A helical surface crowded with charges poses an awkward chemical problem for an antibody. Glutamates and arginines give up water reluctantly unless they are offered a polar partner, while the alanines and leucines between them prefer close, nonpolar company. The site here, on the flagellar protein FliT from Burkholderiaceae, had that mixture, along with a stretch of loop at the start of the chain.

Target sequence: MNSPLELFSYYEAIAAVTARMLNAARSDDWNQLFKLQTEYERLIDEIRPIDARVVLDEPGRQTKHDLIRRILDNDAGIRELASPRIARLSALIASDRQTRALHDMYGMKPIRN

Starting antibody Fv: VH: QVQLQESGAELVRPGASVKLSCKASGYTFTYFAINWVKQRPGQGLEWIGNIYPGNGNTNYNQKFKDKATLTVDKSSNTAYIQLSSPTSEDSAVYYCTRGLSGEAYWGQGTTLTVSA VL: DIQLTQSPALMSASPGEKVTMTCSASSSIGRVYWYQQKPRSSPKPWIYLTYNLQSGVPARFSGSGSGTSYSLTISSMEAEDAATYYCQQLSSDPPTFGGGTKLELK

In silico complex, binder last:
């Protein structure tokens, strides 16, 4: 049986990962953001069935609400910083799938951006 | 940079209530629970309970619910554990933590000695 | 409460040896967490969600297991690995810890 404390530990882990993702986005460390995105997705997949089974009392529902609000605030910040870059990178990568030369160019490109 | 700084060692007589502190820095205090964990010499670790500073919600291990009271002071980013009617069984190192899984951070521990 | 039984309670290993210690739960749990503790220091998170190394933990460490049986393995013992290791569960209230495995350098 999954406990409220287990559920909250998953929400706290997600909050920590999204905070790290926000810092990575602010620092233009997109490799780190990609790694953290994978961990974030895994944690979300794991929390879903726990969240569906765990019954919370009123203080527990308030705690859950507060944790989710913090996660959503972090997620919004990440999306604000990442969306223009992701769209730009996706456009460049789509062009690259037909031409490997651009991939080689990015592999030699330094961190001046 | 997350740091949890616990209060210094305490020596108390049986029955003299004691309050230990844990000052948090390097993060937004109200975003994460503070847990308290007891370790007696040569023995394992026991979770006492936690408190969420943002809303004051507490969760206690039933074993400790009549022994420990958890509080916070949001203005000083400090969590407290108060132990009522201490006995020799309460002599231990008390740790505060932010989290118990993932990115957990532990204070240095406060040694409490209860002597007759 | 879920009881976690760690074995062995005490073990020794020479540099380079493979080390495996176990954590048995009194009923099925989903995930286990491992802590390393050295004398006069607080426990340090070491492995989370059964398999994942905390930041800074050497790659020679690994975690495995499911259900009621979990293990921490060191592929090649180093002197700095001498410590006490605790397992922990969060699947049932209250959170509980194992009694520890003290690992000494031989």
């Amino acid at each position: 049986m999954n406990s409220p404390l287990e559920l909250f530990s998953y929400y706290e882990a997600i909050a920590a990962v999204t905070a790290r993702m926000l810092n990575a986005a602010r620092s233009d460390d997109w490799n780190q953001l990609f790694k953290l995105q994978t961990e974030y997705e895994r944690l979300i997949d794991e929390i879903r069935p726990i969240d569906a089974r765990v019954v919370l009392d009123e203080p527990g529902r308030q705690t859950k609400h507060d944790l989710i609000r913090r996660i959503l605030d972090n997620d919004a910040g990440i999306r604000e910083l990442a969306s223009p870059r992701i769209a730009r990178l996706s456009a460049l990568i789509a062009s690259d799938r037909q031409t490997r030369a651009l991939h080689d160019m990015y592999g030699m490109k330094p961190i001046r951006n | 940079q997350v740091q949890l700084q616990e209060s210094g060692a305490e020596l108390v007589r049986p029955g003299a209530s004691v309050k230990l502190s844990c000052k948090a820095s390097g993060y937004t205090f109200t975003y994460f629970a503070i847990n308290w964990v007891k370790q007696r010499p040569g023995q394992g670790l026991e979770w006492i309970g936690n408190i969420y500073p943002g809303n004051g919600n507490t969760n206690y291990n039933q074993k400790f619910k009549d022994k420990a009271t958890l509080t916070v002071d949001k203005s000083s980013n400090t969590a407290y554990i108060q132990l009522s009617s201490p006995t020799s069984e309460d002599s231990a190192v008390y740790y505060c933590t932010r989290g118990l899984s993932g990115e957990a951070y532990w204070g240095q521990g406060t040694t409490l000695t209860v002597s007759a | 409460d879920i009881q976690l039984t760690q074995s062995p309670a005490l073990m020794s290993a020479s540099p380079g040896e493979k080390v495996t210690m176990t954590c048995s739960a009194s009923s099925s749990i989903g995930r286990v967490y491992w802590y390393q503790q050295k004398p006069r220091s607080s426990p340090k998170p070491w492995i989370y969600l059964t398999y994942n190394l905390q930041s800074g933990v050497p790659a020679r460490f690994s975690g495995s297991g499911s259900g009621t049986s979990y293990s921490l393995t060191i592929s090649s013992m180093e002197a700095e690995d001498a410590a006490t290791y605790y397992c922990q569960q969060l699947s049932s209230d209250p959170p509980t810890f194992g009694g520890g495995t003290k690992l000494e350098l031989k």

All the structures and outcomes described here came from model predictions, and none was measured in an experiment. Heavy and light chain residues carry the prefixes H: and L:, target residues have no prefix, and numbering runs sequentially along each chain.

In the starting model, the heavy chain reached E12, R20, T63 and R70, while the light chain's CDR-L3 loop lay against S3, L5 and E6. Each mutant was made from the best design so far, called the parent sequence, and compared with it.

## Mutant 1: CDR-L3

L:L90S with L:S92Y was expected to hurt binding. L:L90 had rested against E6 and made a backbone hydrogen bond to S3, while L:S92 only grazed M1 and S3. The mutant had no reliable pose. Losing the leucine's bulk or crowding the loop with tyrosine could have been responsible.

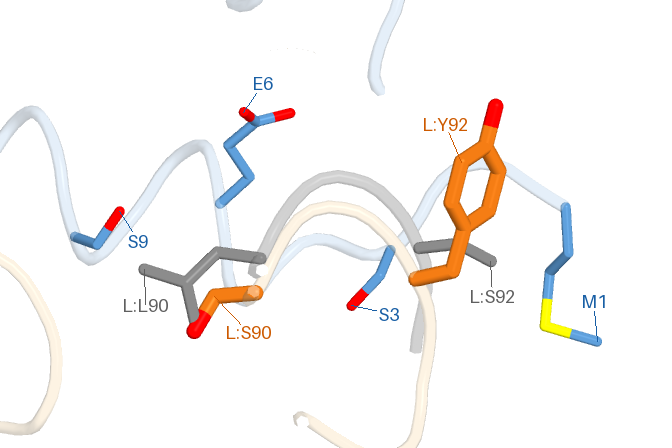
L:L90S and L:S92Y near M1, S3, E6 and S9, with old side chains in gray, new ones in orange and target residues in blue. In every panel, a dashed line is a polar contact in that particular model; the text goes by what most predictions agree on, which may be fewer bonds.

## Mutant 2: threonine and asparagine

Pairing L:L90T with L:D93N was also expected to hurt. L:D93 had hydrogen-bonded to S3 and touched L5, and asparagine, lacking the charge, generally accepts hydrogen bonds less strongly. Threonine also offered E6 less surface than leucine. The model could not place this mutant with confidence, leaving both explanations open.

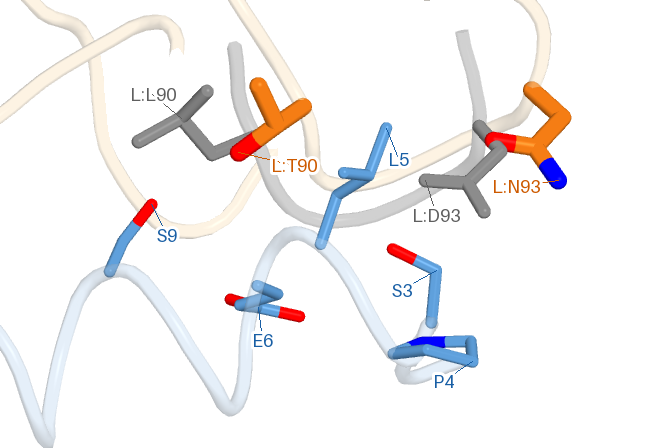
L:L90T and L:D93N beside S3, P4, L5, E6 and S9.

## Mutant 3: a methyl in CDR-H3

H:G102A was expected to help, and it became the parent sequence. Glycine had made no steady contact, whereas alanine brushed A13, E39 and L43. Its neighbor H:E103 gained packing on A16 and V17, though it also approached the like-charged E39, and hydrogen bonds to R70, E12 and S3 disappeared elsewhere. Alanine may have helped by making the loop less flexible.

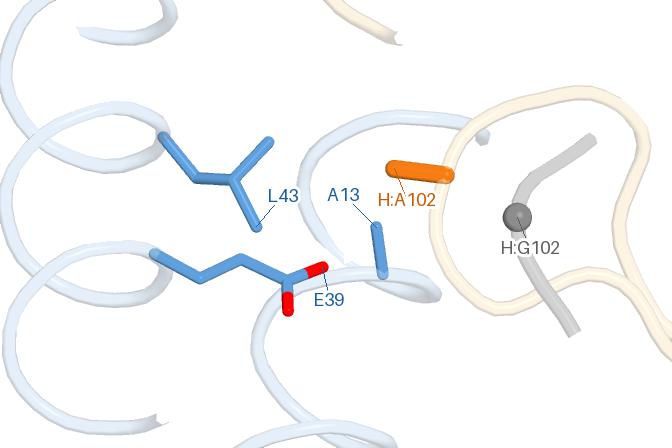
H:G102A with A13, E39 and L43.

## Mutant 4: CDR-H2 and CDR-H3

Together, H:N50S and H:S101Y were expected to hurt badly. H:N50 had only skimmed L5, but H:S101 had hydrogen-bonded to S9. No dependable pose emerged. A tyrosine ring may have been too large so near the helix, although the other swap could have contributed.

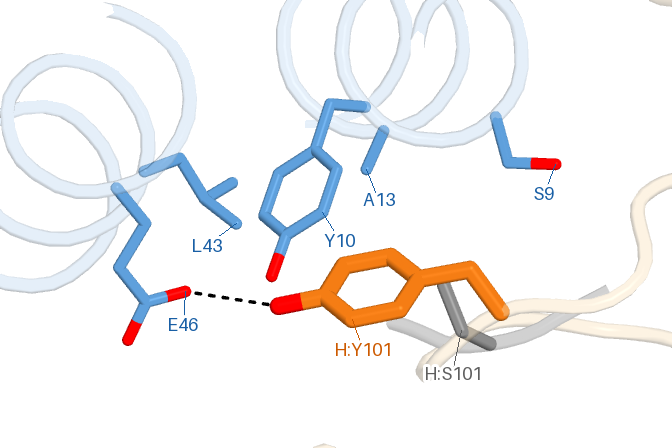
H:S101Y near S9, Y10, A13, L43 and E46.

## Mutant 5: moving a tyrosine

The combination of H:E103Y and L:Y48Q was expected to hurt. H:E103 had formed a salt bridge with R20 and lain against A16, V17 and E39, while the framework residue L:Y48 leaned on E39 and R42. The swaps removed a complementary charge and an existing aromatic surface at once, and the resulting pose was uncertain.

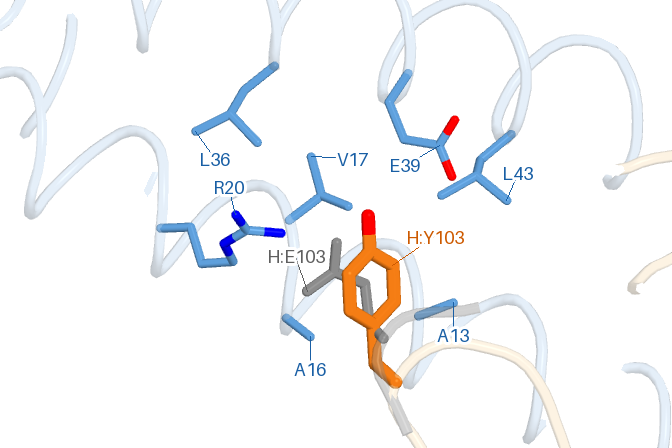
H:E103Y among A13, A16, V17, R20, L36, E39 and L43.

## Mutant 6: CDR-H1 and CDR-L3

H:Y31T plus L:S91N was expected to hurt. The tyrosine had packed against R70 and hydrogen-bonded to it, but threonine kept no steady contact. L:N91 made hydrogen bonds to the backbones of M1 and S3, where serine had only brushed M1 and E6. Bonds to a probably mobile terminus may have been poor compensation for a ring against arginine.

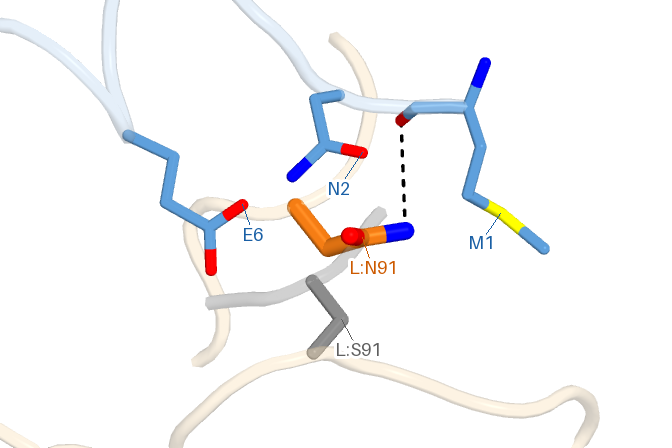
L:S91N beside M1, N2 and E6.

## Mutant 7: CDR-L2

L:N52A was expected to make little difference, so the parent sequence stayed. Asparagine had touched R42 and hydrogen-bonded to it, and alanine lost both interactions. That bond was apparently dispensable, perhaps because water could serve the arginine equally well.

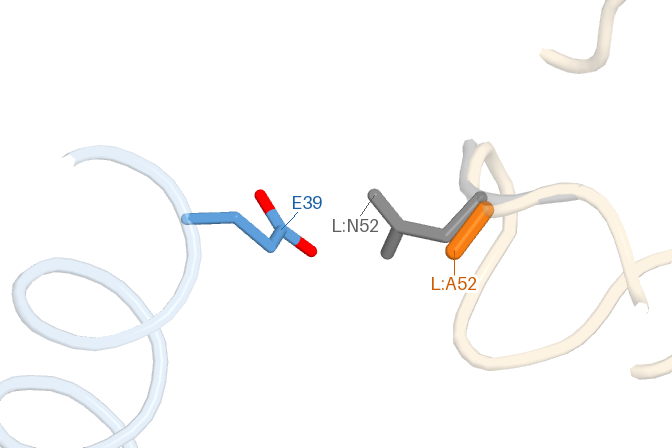
L:N52A near E39, with the old binder laid onto the new pose.

## Mutant 8: a charge reversal

On its own, H:E103R was expected to hurt severely. Glutamate had paired with R20 despite sitting close to E39. Arginine might have suited E39, but it would have brought a longer, positive side chain toward R20. With no trustworthy pose, that repulsion remained an inference.

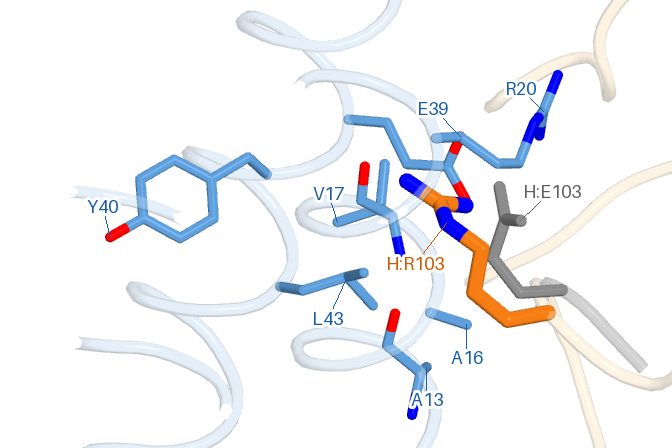
H:E103R laid onto the earlier design's pose, with A13, A16, V17, R20, E39, Y40 and L43.

## Mutant 9: nonpolar side chains in the light chain

L:N52L and L:L90I were jointly expected to hurt. L:L52 lay against E39 where asparagine had bonded to R42, and L:I90 touched S9 where leucine had touched E6. The pose shifted, bringing L:Y48 onto A13 and L:Y51 onto R42 but pulling H:Y31 off R70 and H:F32 off E12 and A15. The light chain's gains seemed to come at the heavy chain's expense.

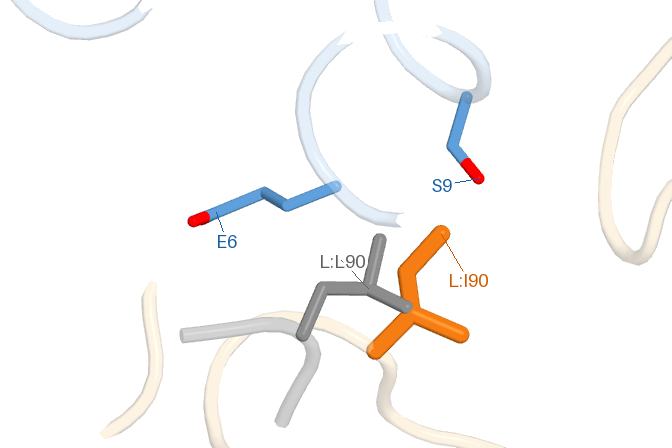
L:L90I next to E6 and S9.

## Mutant 10: added charges

Introducing H:Y52R and L:S91E was expected to hurt. H:Y52 had rested on F8, an aromatic pairing that arginine might imitate poorly. L:S91 had lightly touched M1 and E6, so glutamate risked repulsion from E6. Neither idea could be checked, because the pose was unreliable.

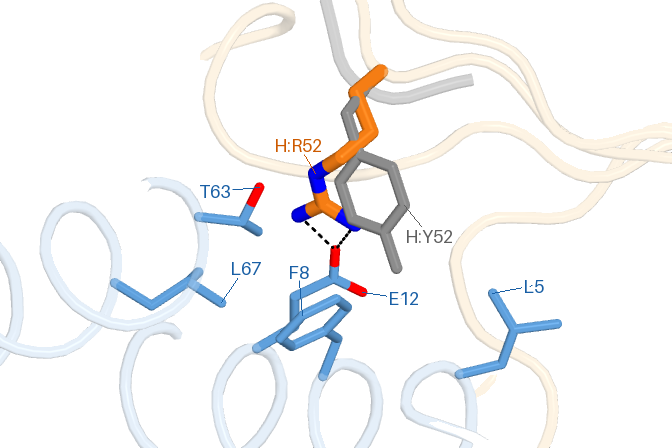
H:Y52R with L5, F8, E12, T63 and L67.

## Mutant 11: a larger ring in CDR-H1

The single swap H:F32W was expected to hurt. Phenylalanine had covered E12 and A15, whereas tryptophan lay against E12, T63 and L67 in a shifted pose. New contacts formed with D66 and S9, but H:A33 lost its backbone hydrogen bond to E12 and H:S101 its bond to S9. Accommodating the indole may have cost more than its extra surface returned.

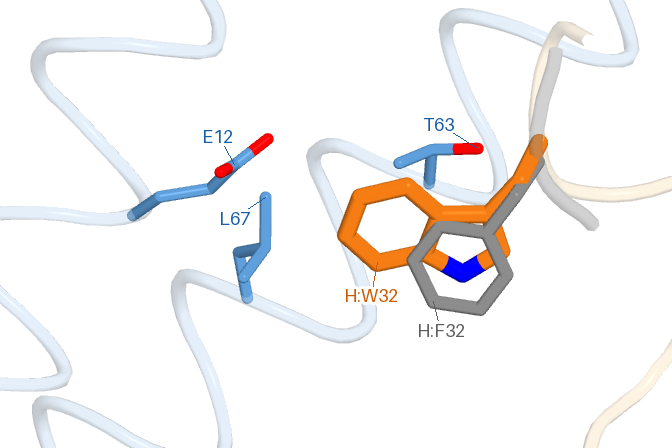
H:F32W with E12, T63 and L67, the old binder laid onto the new pose.

## Mutant 12: isoleucines in CDR-H3

H:A102I alongside H:E103I was expected to hurt. H:I102 packed against Y10, A13 and L43, more fully than alanine had. H:I103, however, kept only A16 and gave up the R20 salt bridge, while H:S101 lost its bond to S9. Extra nonpolar contact apparently did not repay those polar losses.

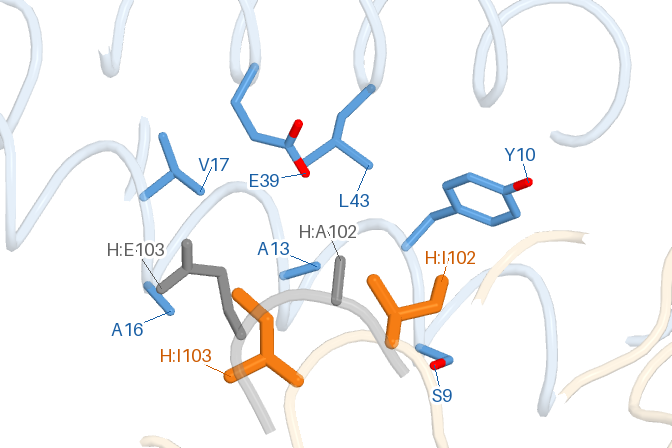
H:A102I and H:E103I amid S9, Y10, A13, A16, V17, E39 and L43.

## Mutant 13: neutral polar side chains

H:Y52Q with H:E103T was expected to hurt a great deal, and no convincing pose was found. Glutamine removed the ring that had met F8, and threonine could not form a salt bridge with R20. As with the other replacements for H:E103, the missing negative charge was a plausible cause.

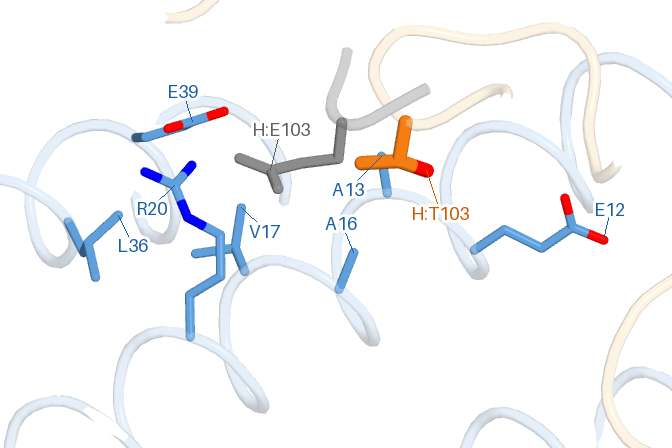
H:E103T near E12, A13, A16, V17, R20, L36 and E39.

## Mutant 14: arginine in CDR-H1

H:A33R was expected to hurt. Alanine had hydrogen-bonded to E12 through its backbone. An arginine near that glutamate looked attractive by charge, but the model gave no secure pose, possibly because the long side chain lacked room.

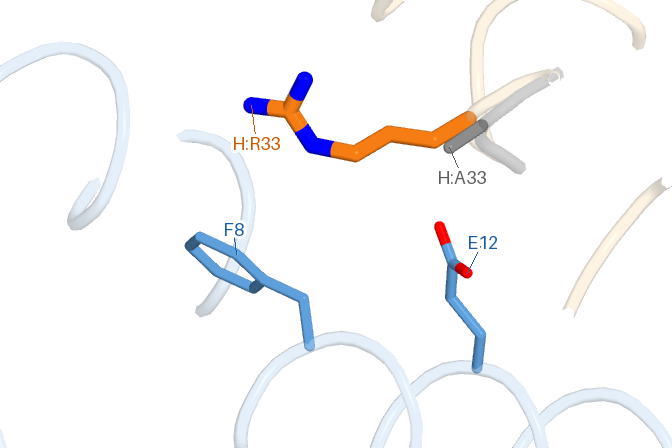
H:A33R laid onto the earlier design's pose, beside F8 and E12.

## Mutant 15: hydroxyls in the heavy chain

The pair H:F32Y and H:L100T was expected to help, and both swaps were carried forward. H:L100 had made no steady contact, but in a shifted pose H:T100 formed a backbone hydrogen bond to E12, while H:A33 lost its own. H:Y32 only grazed R70, giving up phenylalanine's contacts with E12 and A15. H:S101 settled against S9 and H:A102 against A13. A closer fit of CDR-H3 may explain the gain, though neither swap could be credited alone.

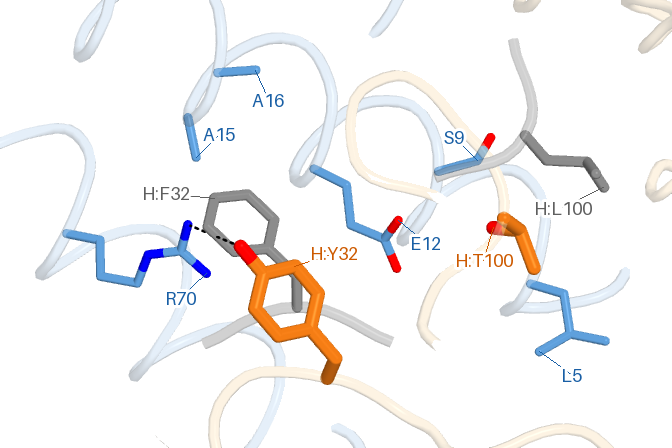
H:F32Y and H:L100T with L5, S9, E12, A15, A16 and R70.

## Mutant 16: CDR-H3 and CDR-L2

Combining H:S101A with L:N52L was expected to help, making this the new parent sequence. Serine had hydrogen-bonded to the S9 backbone. Alanine kept the packing on S9 and added a backbone hydrogen bond to E12. L:L52 lay against E39, which asparagine had by then only brushed. H:Y31 moved from R70 to Q62, T63 and D66, and H:Y52 left F8.

Because L:N52L had also appeared in mutant 9, its value probably depended on context, or it was simply tolerated while alanine supplied the benefit.

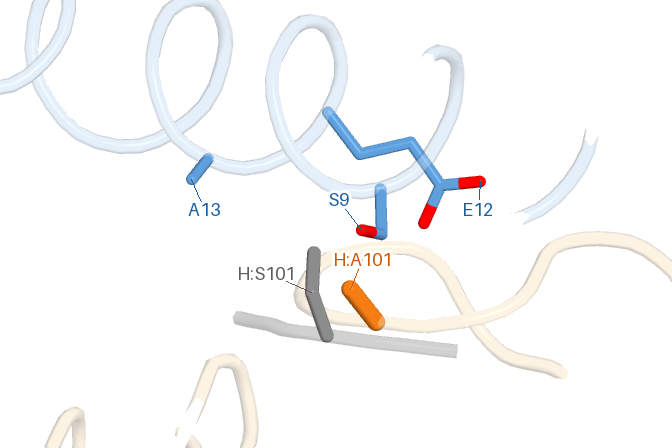
H:S101A beside S9, E12 and A13.

## Mutant 17: histidine and aspartate

H:Y52H together with L:L90D was expected to hurt substantially. Histidine kept the contact that tyrosine now made with P59. Aspartate only skimmed L5 and S9, losing leucine's packing on L5 and E6 and its backbone bond to S3. H:T100 also lost a hydrogen bond to E12. An acid near E6 was the likelier culprit, though the swaps were not separated.

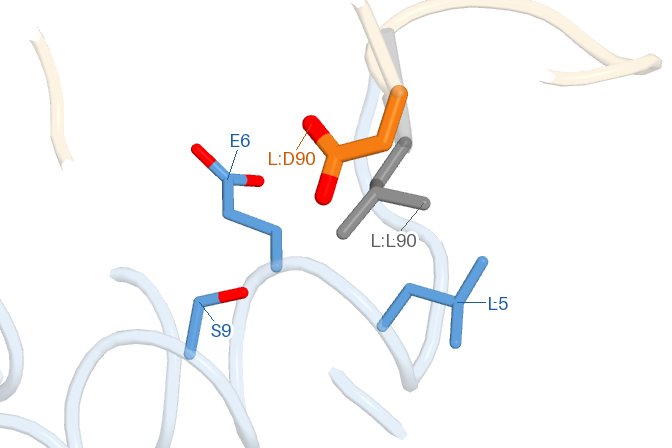
L:L90D with L5, E6 and S9.

## What the target wanted

The best design was mutant 16, carrying H:F32Y, H:L100T, H:S101A, H:G102A and L:N52L. It had a confidently modelled interface and was expected to bind far better than the starting antibody.

Final sequence: VH: QVQLQESGAELVRPGASVKLSCKASGYTFTYYAINWVKQRPGQGLEWIGNIYPGNGNTNYNQKFKDKATLTVDKSSNTAYIQLSSPTSEDSAVYYCTRGTAAEAYWGQGTTLTVSA VL: DIQLTQSPALMSASPGEKVTMTCSASSSIGRVYWYQQKPRSSPKPWIYLTYLLQSGVPARFSGSGSGTSYSLTISSMEAEDAATYYCQQLSSDPPTFGGGTKLELK

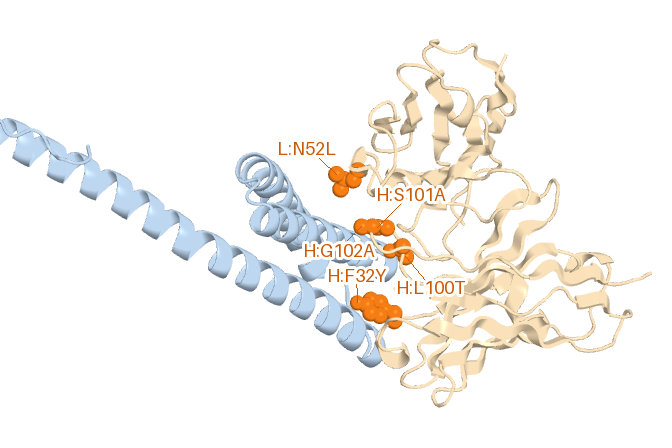
The final complex, with the target in pale blue, the binder in pale orange and side chains that differ from the start as orange spheres.

The predictions favored a compact CDR-H3 fitted around E12. H:T100, H:A101 and H:E103 all hydrogen-bonded to that glutamate through their backbones, the threonine added its hydroxyl, and H:A102 packed against it. Small side chains at H:100 through H:102 seemed to allow this approach. Glutamate remained the preferred residue at H:103, where its salt bridge partner had changed from R20 to R70.

Around that center, the models favored tyrosines, whose rings could pack while their hydroxyls met polar groups. H:Y31 and H:Y32 covered the region of T63 and D66, with H:Y32 bonding to D66 and R70, and H:Y52 rested on P59. In the light chain, L:Y33 met S9, L:Y48 met A13 and L:Y51 met R42. Leucine at L:90 covered L5 and E6, L:D93 bonded to S3, and L:R31 paired with E46. L:52 appeared more forgiving.

The clearest things to avoid were arginine at H:33 or H:103 and tryptophan at H:32, each tested alone. Paired swaps also argued, less directly, against bulky residues at H:101 and H:102 and against replacing H:Y31, H:Y52 or L:L90.